Student: The target is the helix-turn-helix domain of DnaA from Hyphomicrobiales: MNRLNEDELYELSFRVCIAVVKESFNHIPVERIISPNHGEFDAYLARQIVLHLLVHEFGLVRTRIGKLIEVRRTALNASIRTIDNRLDDEDFAAQYRLWASRAKDLYLDKLAEAA

The starting minibinder is: MSKEEKEEENLRKLARALEIAEGLSPEYQPYGFDVALKVYKKISEDTSEEEIRELLLKEIEKAIKEQ

Modelled complex:
């Protein structure tokens, strides 16, 4: 049985998604993924991918994601739409599934360690 | 090669292509991720930075012409 409370599960989900996405965006500090500066296209994209994973792969409630990372509901919804549109591209979809698979595996590994 | 090892290899190749694309001219940055996504499958761990840069620029040129 899981020993983590809901807030701890949300934090774990957030950390594993960042860790996995950062493997592809290794040139970008975590702080820039969390809070991209103007003109940082890769940082914005990495952030959008993390947000999408949290909602669609981890099932996190959108209103509670705003407590993990500073994002307005409209910006979150726009990020989700952007990634949904990118998923029409076969190459992006294949890469997204790799991020999702690795994030879920890492999440389960971390849960087992916490038990 | 295990599934995990293949996934790690693909992630490393994409990360390398993205890093090199970041070093290109600022005008190319909107294309960077999309062209890296096309290029990483064409490289190996041993492919030189110069060859990767040439592949990226070639794909960027195609993307610009197709607009």
């Amino acid at each position: 049985m899981n020993r983590l409370n809901e807030d701890e599960l949300y934090e774990l989900s957030f950390r594993v998604c960042i860790a996995v996405v950062k493997e592809s965006f290794n040139h970008i500090p975590v702080e820039r993924i969390i809070s991209p500066n103007h003109g940082e296209f890769d940082a914005y994209l990495a952030r959008q991918i993390v947000l999408h994973l949290l909602v669609h792969e981890f099932g996190l409630v959108r209103t509670r994601i705003g407590k993990l990372i500073e994002v307005r509901r409209t910006a979150l919804n726009a990020s989700i739409r952007t990634i949904d549109n990118r998923l029409d591209d076969e190459d992006f979809a294949a890469q997204y599934r790799l991020w999702a698979s690795r994030a879920k595996d890492l999440y389960l590994d971390k849960l087992a360690e916490a038990a | 090669m295990s599934k995990e090892e293949k996934e790690e290899e693909n992630l490393r190749k994409l990360a390398r292509a993205l890093e090199i694309a970041e070093g290109l001219s600022p005008e190319y940055q909107p294309y960077g991720f999309d062209v890296a996504l096309k290029v990483y499958k064409k490289i190996s761990e041993d492919t030189s930075e110069e060859e990767i840069r040439e592949l990226l620029l070639k794909e960027i040129e195609k993307a610009i012409k197709e607009q």

Tutor: All structures and binding effects here are computed, not measured.

Student: Does p.Glu7Gln + p.Glu8Gln impair binding to the target?

Tutor: Yes, predicted binding is impaired. Two negative charges leave the binder's first helix, but neither version docks convincingly, so contacts cannot say why. The starting design remains the reference.

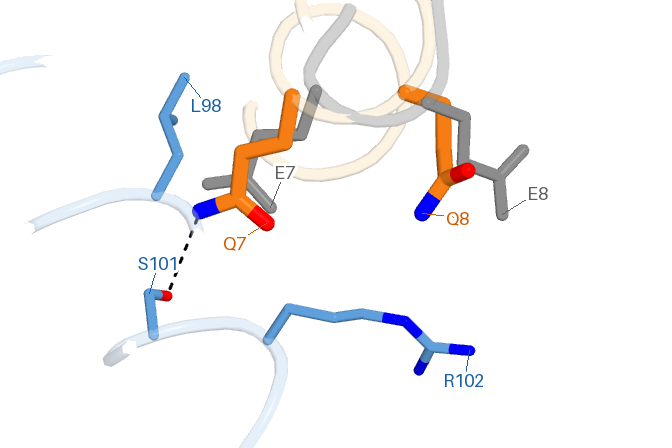
p.Glu7Gln + p.Glu8Gln near target Leu98, Ser101 and Arg102, with old side chains gray, new ones orange and target residues blue. Dashes in these pictures mark polar contacts in a single prediction; the discussion ignores those that don't recur across predictions.

Student: If we swap in p.Gln29Phe, does the binder hold on any differently?

Tutor: Not really; the prediction is much as before. With an aromatic ring here in helix 2, the binder still finds no reliable placement. The reference stands.

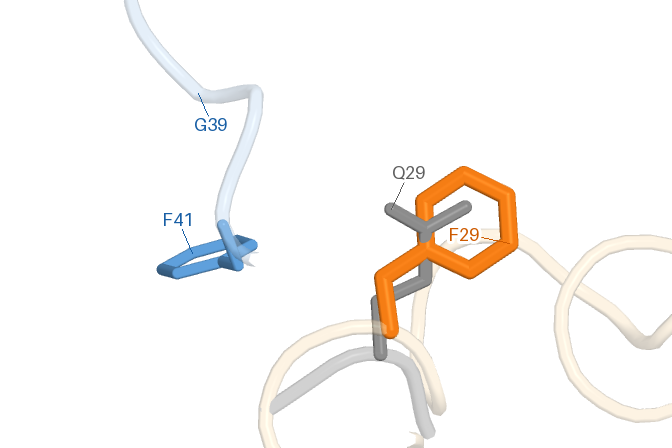
p.Gln29Phe near target Gly39 and Phe41.

Student: Could p.Asn10Ala + p.Leu14Phe cost the binder some grip?

Tutor: No, the predicted grip tightens greatly, and this becomes the reference. A definite binding pose emerges. In helix 1, Phe14 rests against the target's Ser24 and Gln95, while Ala10 grazes its Leu98. The ring may supply packing surface and alanine may steady the helix, but their contributions cannot be separated.

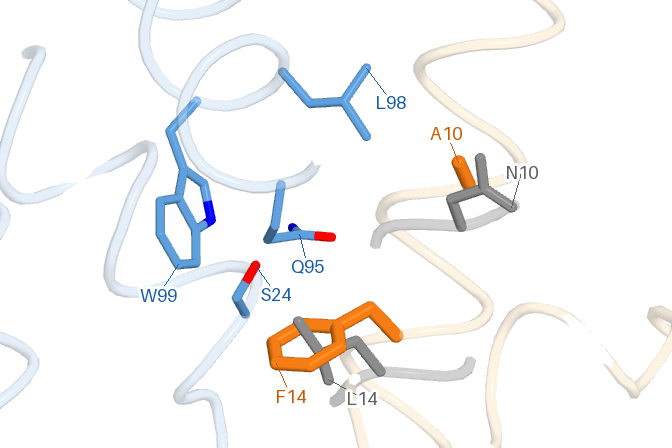
p.Asn10Ala + p.Leu14Phe near target Ser24, Gln95, Leu98 and Trp99.

Student: Is p.Arg16Asn a weaker or stronger partner?

Tutor: Weaker, by prediction, so it is dropped. Neither residue makes lasting contact with the target. Asparagine suits helices less well than arginine, so the cost may lie within helix 1.

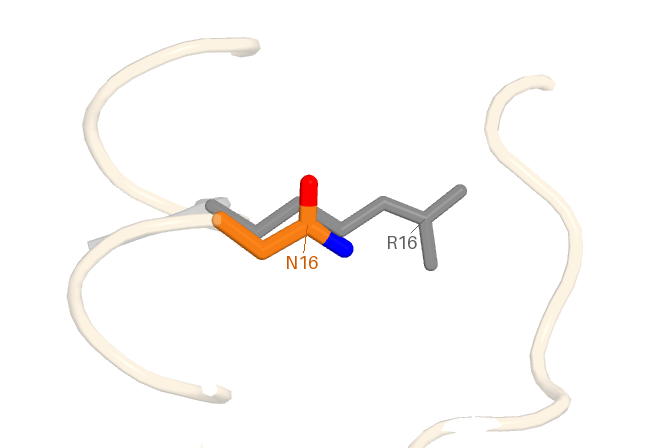
p.Arg16Asn, with no target residue close enough to draw.

Student: Would you classify p.Glu8Asp + p.Phe33Tyr as affinity-enhancing, affinity-reducing or neutral?

Tutor: Strongly affinity-reducing in the model, which no longer places the binder reliably. In the reference, which we keep, Glu8 only brushes the target's Arg102, whereas Phe33 in helix 2 nestles among its Phe25, Leu45, Arg86, Phe92 and Trp99. That largely hydrophobic pocket may reject tyrosine's hydroxyl, though aspartate could also weaken helix 1.

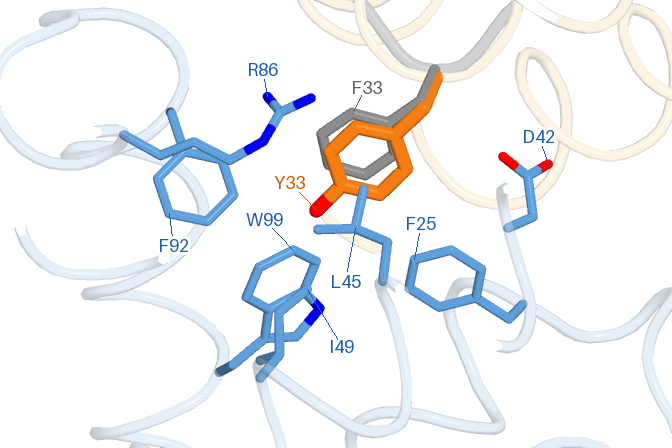
p.Phe33Tyr laid onto the earlier pose, amid target Phe25, Leu45, Arg86, Phe92 and Trp99.

Student: Does p.Leu18Phe + p.Glu19Ile impair binding?

Tutor: Yes, predicted binding suffers badly, and the docking turns uncertain. In the reference, Leu18 lies against the target's Phe25 and Glu19 skims its Asn26, with Leu18 also reaching His27. A ring might crowd this target loop, or isoleucine might suit its polar edge poorly. Neither mutation is kept.

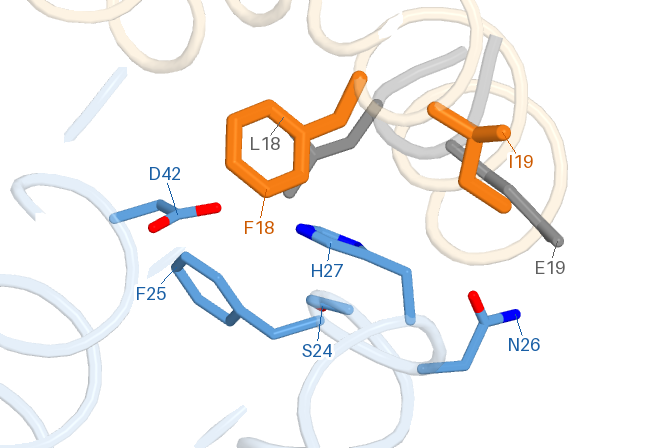
p.Leu18Phe + p.Glu19Ile near target Phe25, Asn26 and His27.

Student: With p.Leu18Ala + p.Tyr40Lys, does the hold change?

Tutor: Yes, the modelled hold weakens, so the reference stays. Ala18 gives up leucine's packing on target Phe25 and His27 and just reaches Ser24. In helix 2, Lys40 hydrogen-bonds to target Gln95, which tyrosine only brushed, and the binder's Lys41 settles against target Asp91. These gains apparently fail to repay the loss of leucine, tyrosine or both.

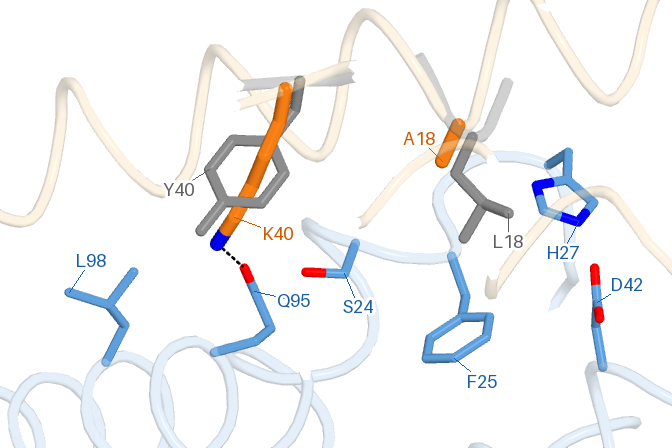
p.Leu18Ala + p.Tyr40Lys near target Ser24, Phe25, His27 and Gln95.

Student: Could p.Leu18Asn loosen the grip?

Tutor: No, the computed grip tightens, giving a new reference. Asparagine trades the packing on target Phe25 and His27 for a hydrogen bond to the backbone of target Ser24. Its amide may suit this spot by being about leucine's size while offering a polar partner, which neither alanine's nor phenylalanine's side chain can.

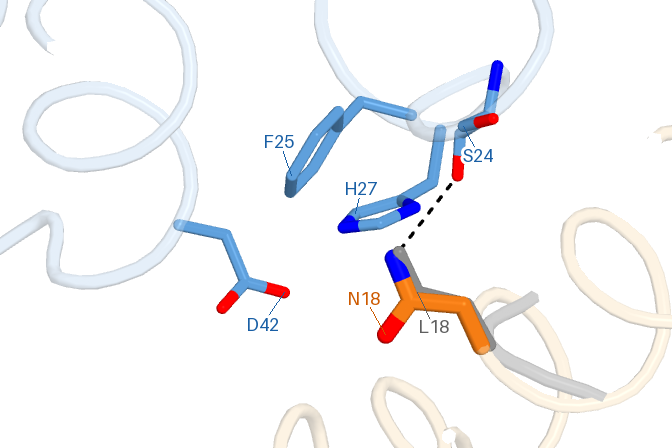
p.Leu18Asn near target Ser24, Phe25 and His27.

Student: Is p.Gln29Thr a weaker or stronger partner?

Tutor: Neither, the prediction suggests, and we keep glutamine. It has no persistent target contact, and threonine merely grazes the target's Phe41. This position seems peripheral.

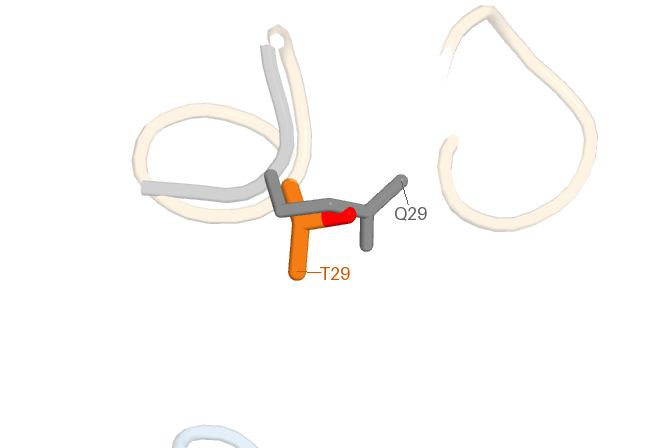
p.Gln29Thr, with no target residue near enough to show.

Student: How would you classify the effect of p.Glu22Ala on affinity?

Tutor: Enhancing, as modelled, and it becomes the reference. Glu22 in helix 1 leans on the target's His27 but brings its negative charge close to the target's Asp42. Alanine keeps the histidine contact, so the gain probably comes from relieving repulsion.

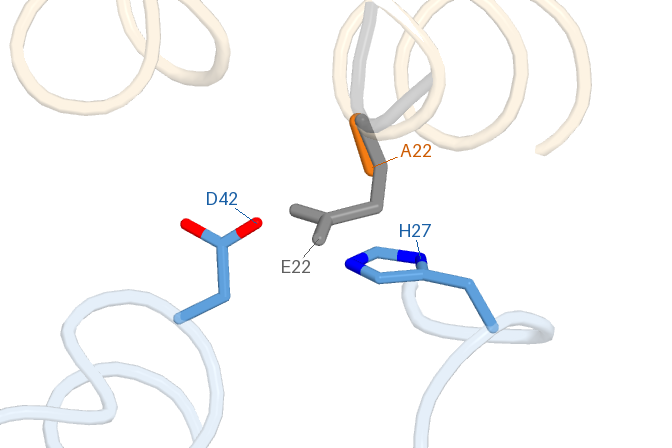
p.Glu22Ala near target His27 and Asp42.

Student: Does p.Leu37His + p.Lys41Met impair binding?

Tutor: Yes, severely in the prediction, with no dependable pose left. In the reference's second helix, Leu37 sits against target Asp91, Phe92 and Gln95, and Lys41 forms a salt bridge with Asp91. Histidine makes a hydrophobic contact more polar, and methionine removes the charge. Either could be responsible, and both are discarded.

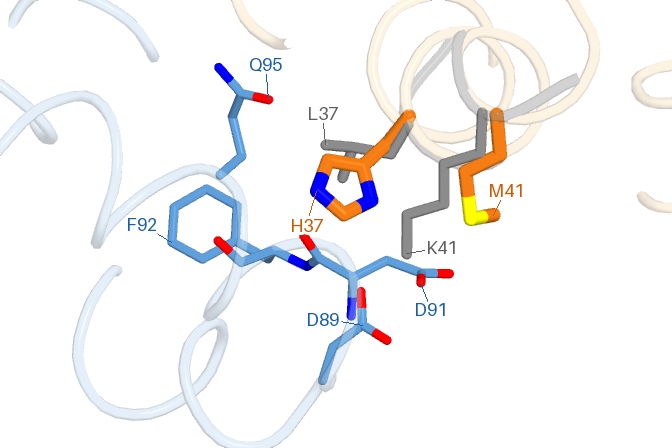
p.Leu37His + p.Lys41Met laid onto the earlier pose, near target Asp91, Phe92 and Gln95.

Student: If we swap in p.Ala15Ile + p.Lys41Glu, is the hold any different?

Tutor: Yes, it is predicted to be far weaker, without a settled pose, so the reference stands. Ala15 in helix 1 fits against the target's Ser24, where branched isoleucine may lack room. Glu41 would replace the salt bridge to target Asp91 with facing negative charges. Both mutants lacking Lys41 fare badly, but each carries another mutation.

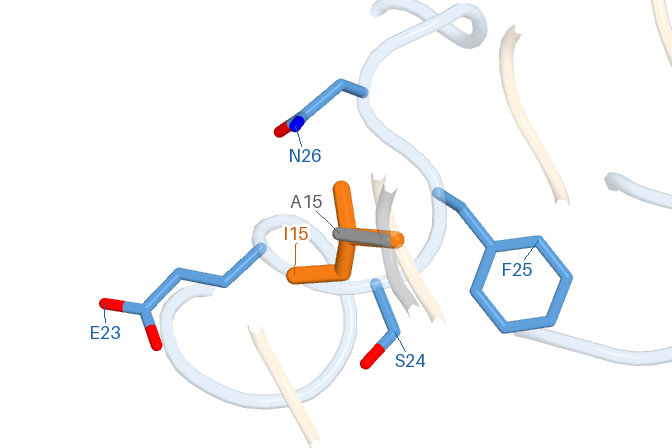
p.Ala15Ile laid onto the earlier pose, near target Glu23, Ser24, Phe25 and Asn26.

Student: Could p.Ala22Ser cost some grip?

Tutor: No, the predicted grip stays about the same, and alanine is retained. Serine touches the target's His27 just as alanine does. That fits the idea that the main benefit here is having no negative charge beside target Asp42.

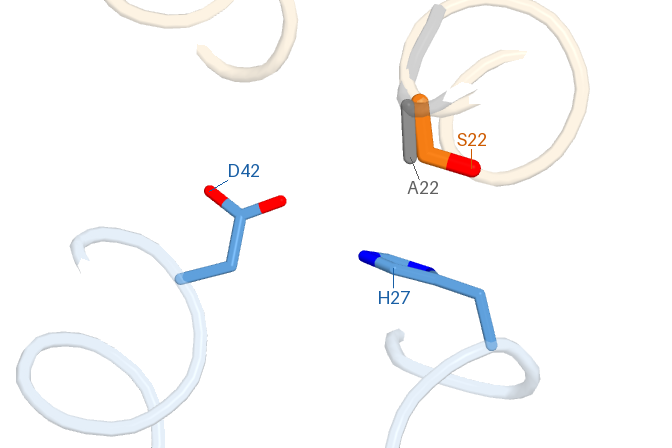
p.Ala22Ser near target His27 and Asp42.

Student: Is p.Leu37Glu a weaker or stronger partner?

Tutor: Much weaker, according to the model, which loses a clear pose, so leucine stays. Glutamate would put a charge against the target's Phe92 ring and beside its acidic Asp91. This single mutation suggests that position 37 needs nonpolar packing, consistent with the histidine mutant.

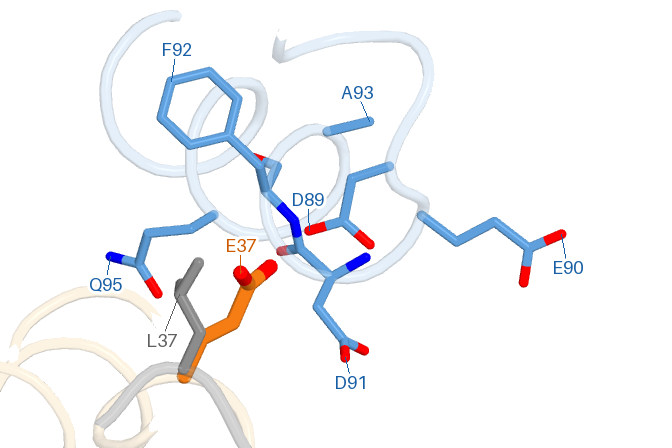
p.Leu37Glu laid onto the earlier pose, near target Asp91, Phe92 and Gln95.

Student: Is p.Phe14Trp affinity-enhancing, affinity-reducing or neutral?

Tutor: Sharply affinity-reducing, as computed, and it is not kept. Phenylalanine fits against the target's Ser24 and Gln95, whereas with tryptophan the binder has no convincing placement. The double ring is probably too large for that space.

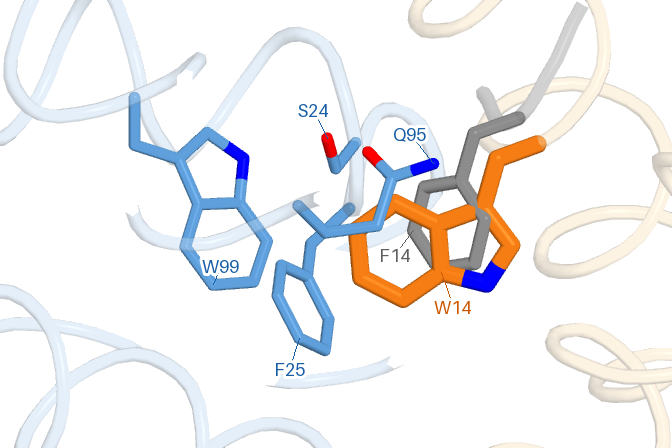
p.Phe14Trp near target Ser24, Phe25, Gln95 and Trp99.

Student: Does p.Glu4Lys + p.Glu49Asp impair binding?

Tutor: No, it improves predicted binding and becomes the reference. Glu4, near the start of helix 1, has no stable target contact, but Lys4 forms a salt bridge with the target's Asp105. Position 49 in helix 3 stays off the interface with either residue. The new charge pair is the likelier cause, though neither mutation appears alone.

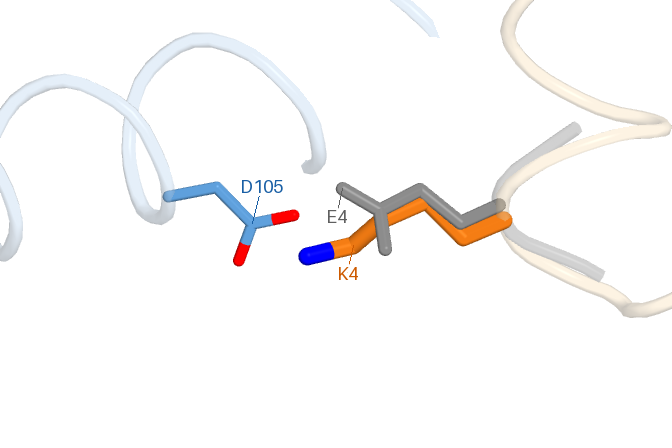
p.Glu4Lys near target Asp105.

Student: Which design comes out best overall?

Tutor: This latest reference, which carries p.Glu4Lys + p.Asn10Ala + p.Leu14Phe + p.Leu18Asn + p.Glu22Ala + p.Glu49Asp. It is predicted to bind far better than the start, with a confidently modelled interface.

Its sequence is: MSKKEKEEEALRKFARANEIAAGLSPEYQPYGFDVALKVYKKISEDTSDEEIRELLLKEIEKAIKEQ

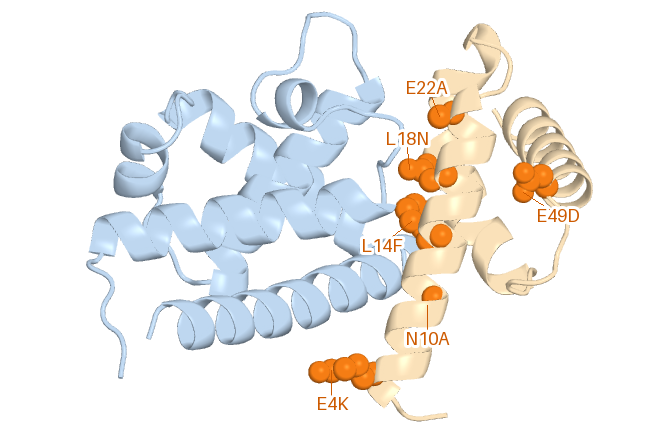
The whole final complex, with the target pale blue, the binder pale orange and side chains that differ from the start as orange spheres.

Student: So what does this target want from a binder?

Tutor: The predictions favor closely fitted hydrophobic side chains bordered by complementary polar ones. On the binder's second helix, Phe33 occupies the pocket of target Phe25, Leu45, Arg86, Phe92 and Trp99, and Leu37 covers Phe92 and its neighbors. Around them, binder Asp34 pairs with target Arg86 and Lys41 with Asp91, while Tyr40 hydrogen-bonds to Gln95.

On the first helix, they favor phenylalanine at 14, asparagine at 18 for the target's Ser24 backbone, a small neutral residue at 22, and probably lysine at 4 for target Asp105. Binder Glu7 hydrogen-bonds to target Ser101 and joins Leu11 against target Leu98, with Leu11 also reaching Arg102.

They disfavor negative charge at binder positions 22 and 37, tryptophan at 14 and asparagine at 16. Less certainly, since these come from paired mutations, they argue against extra bulk at 15 or 18, a hydroxyl at 33 and losing the positive charge at 41.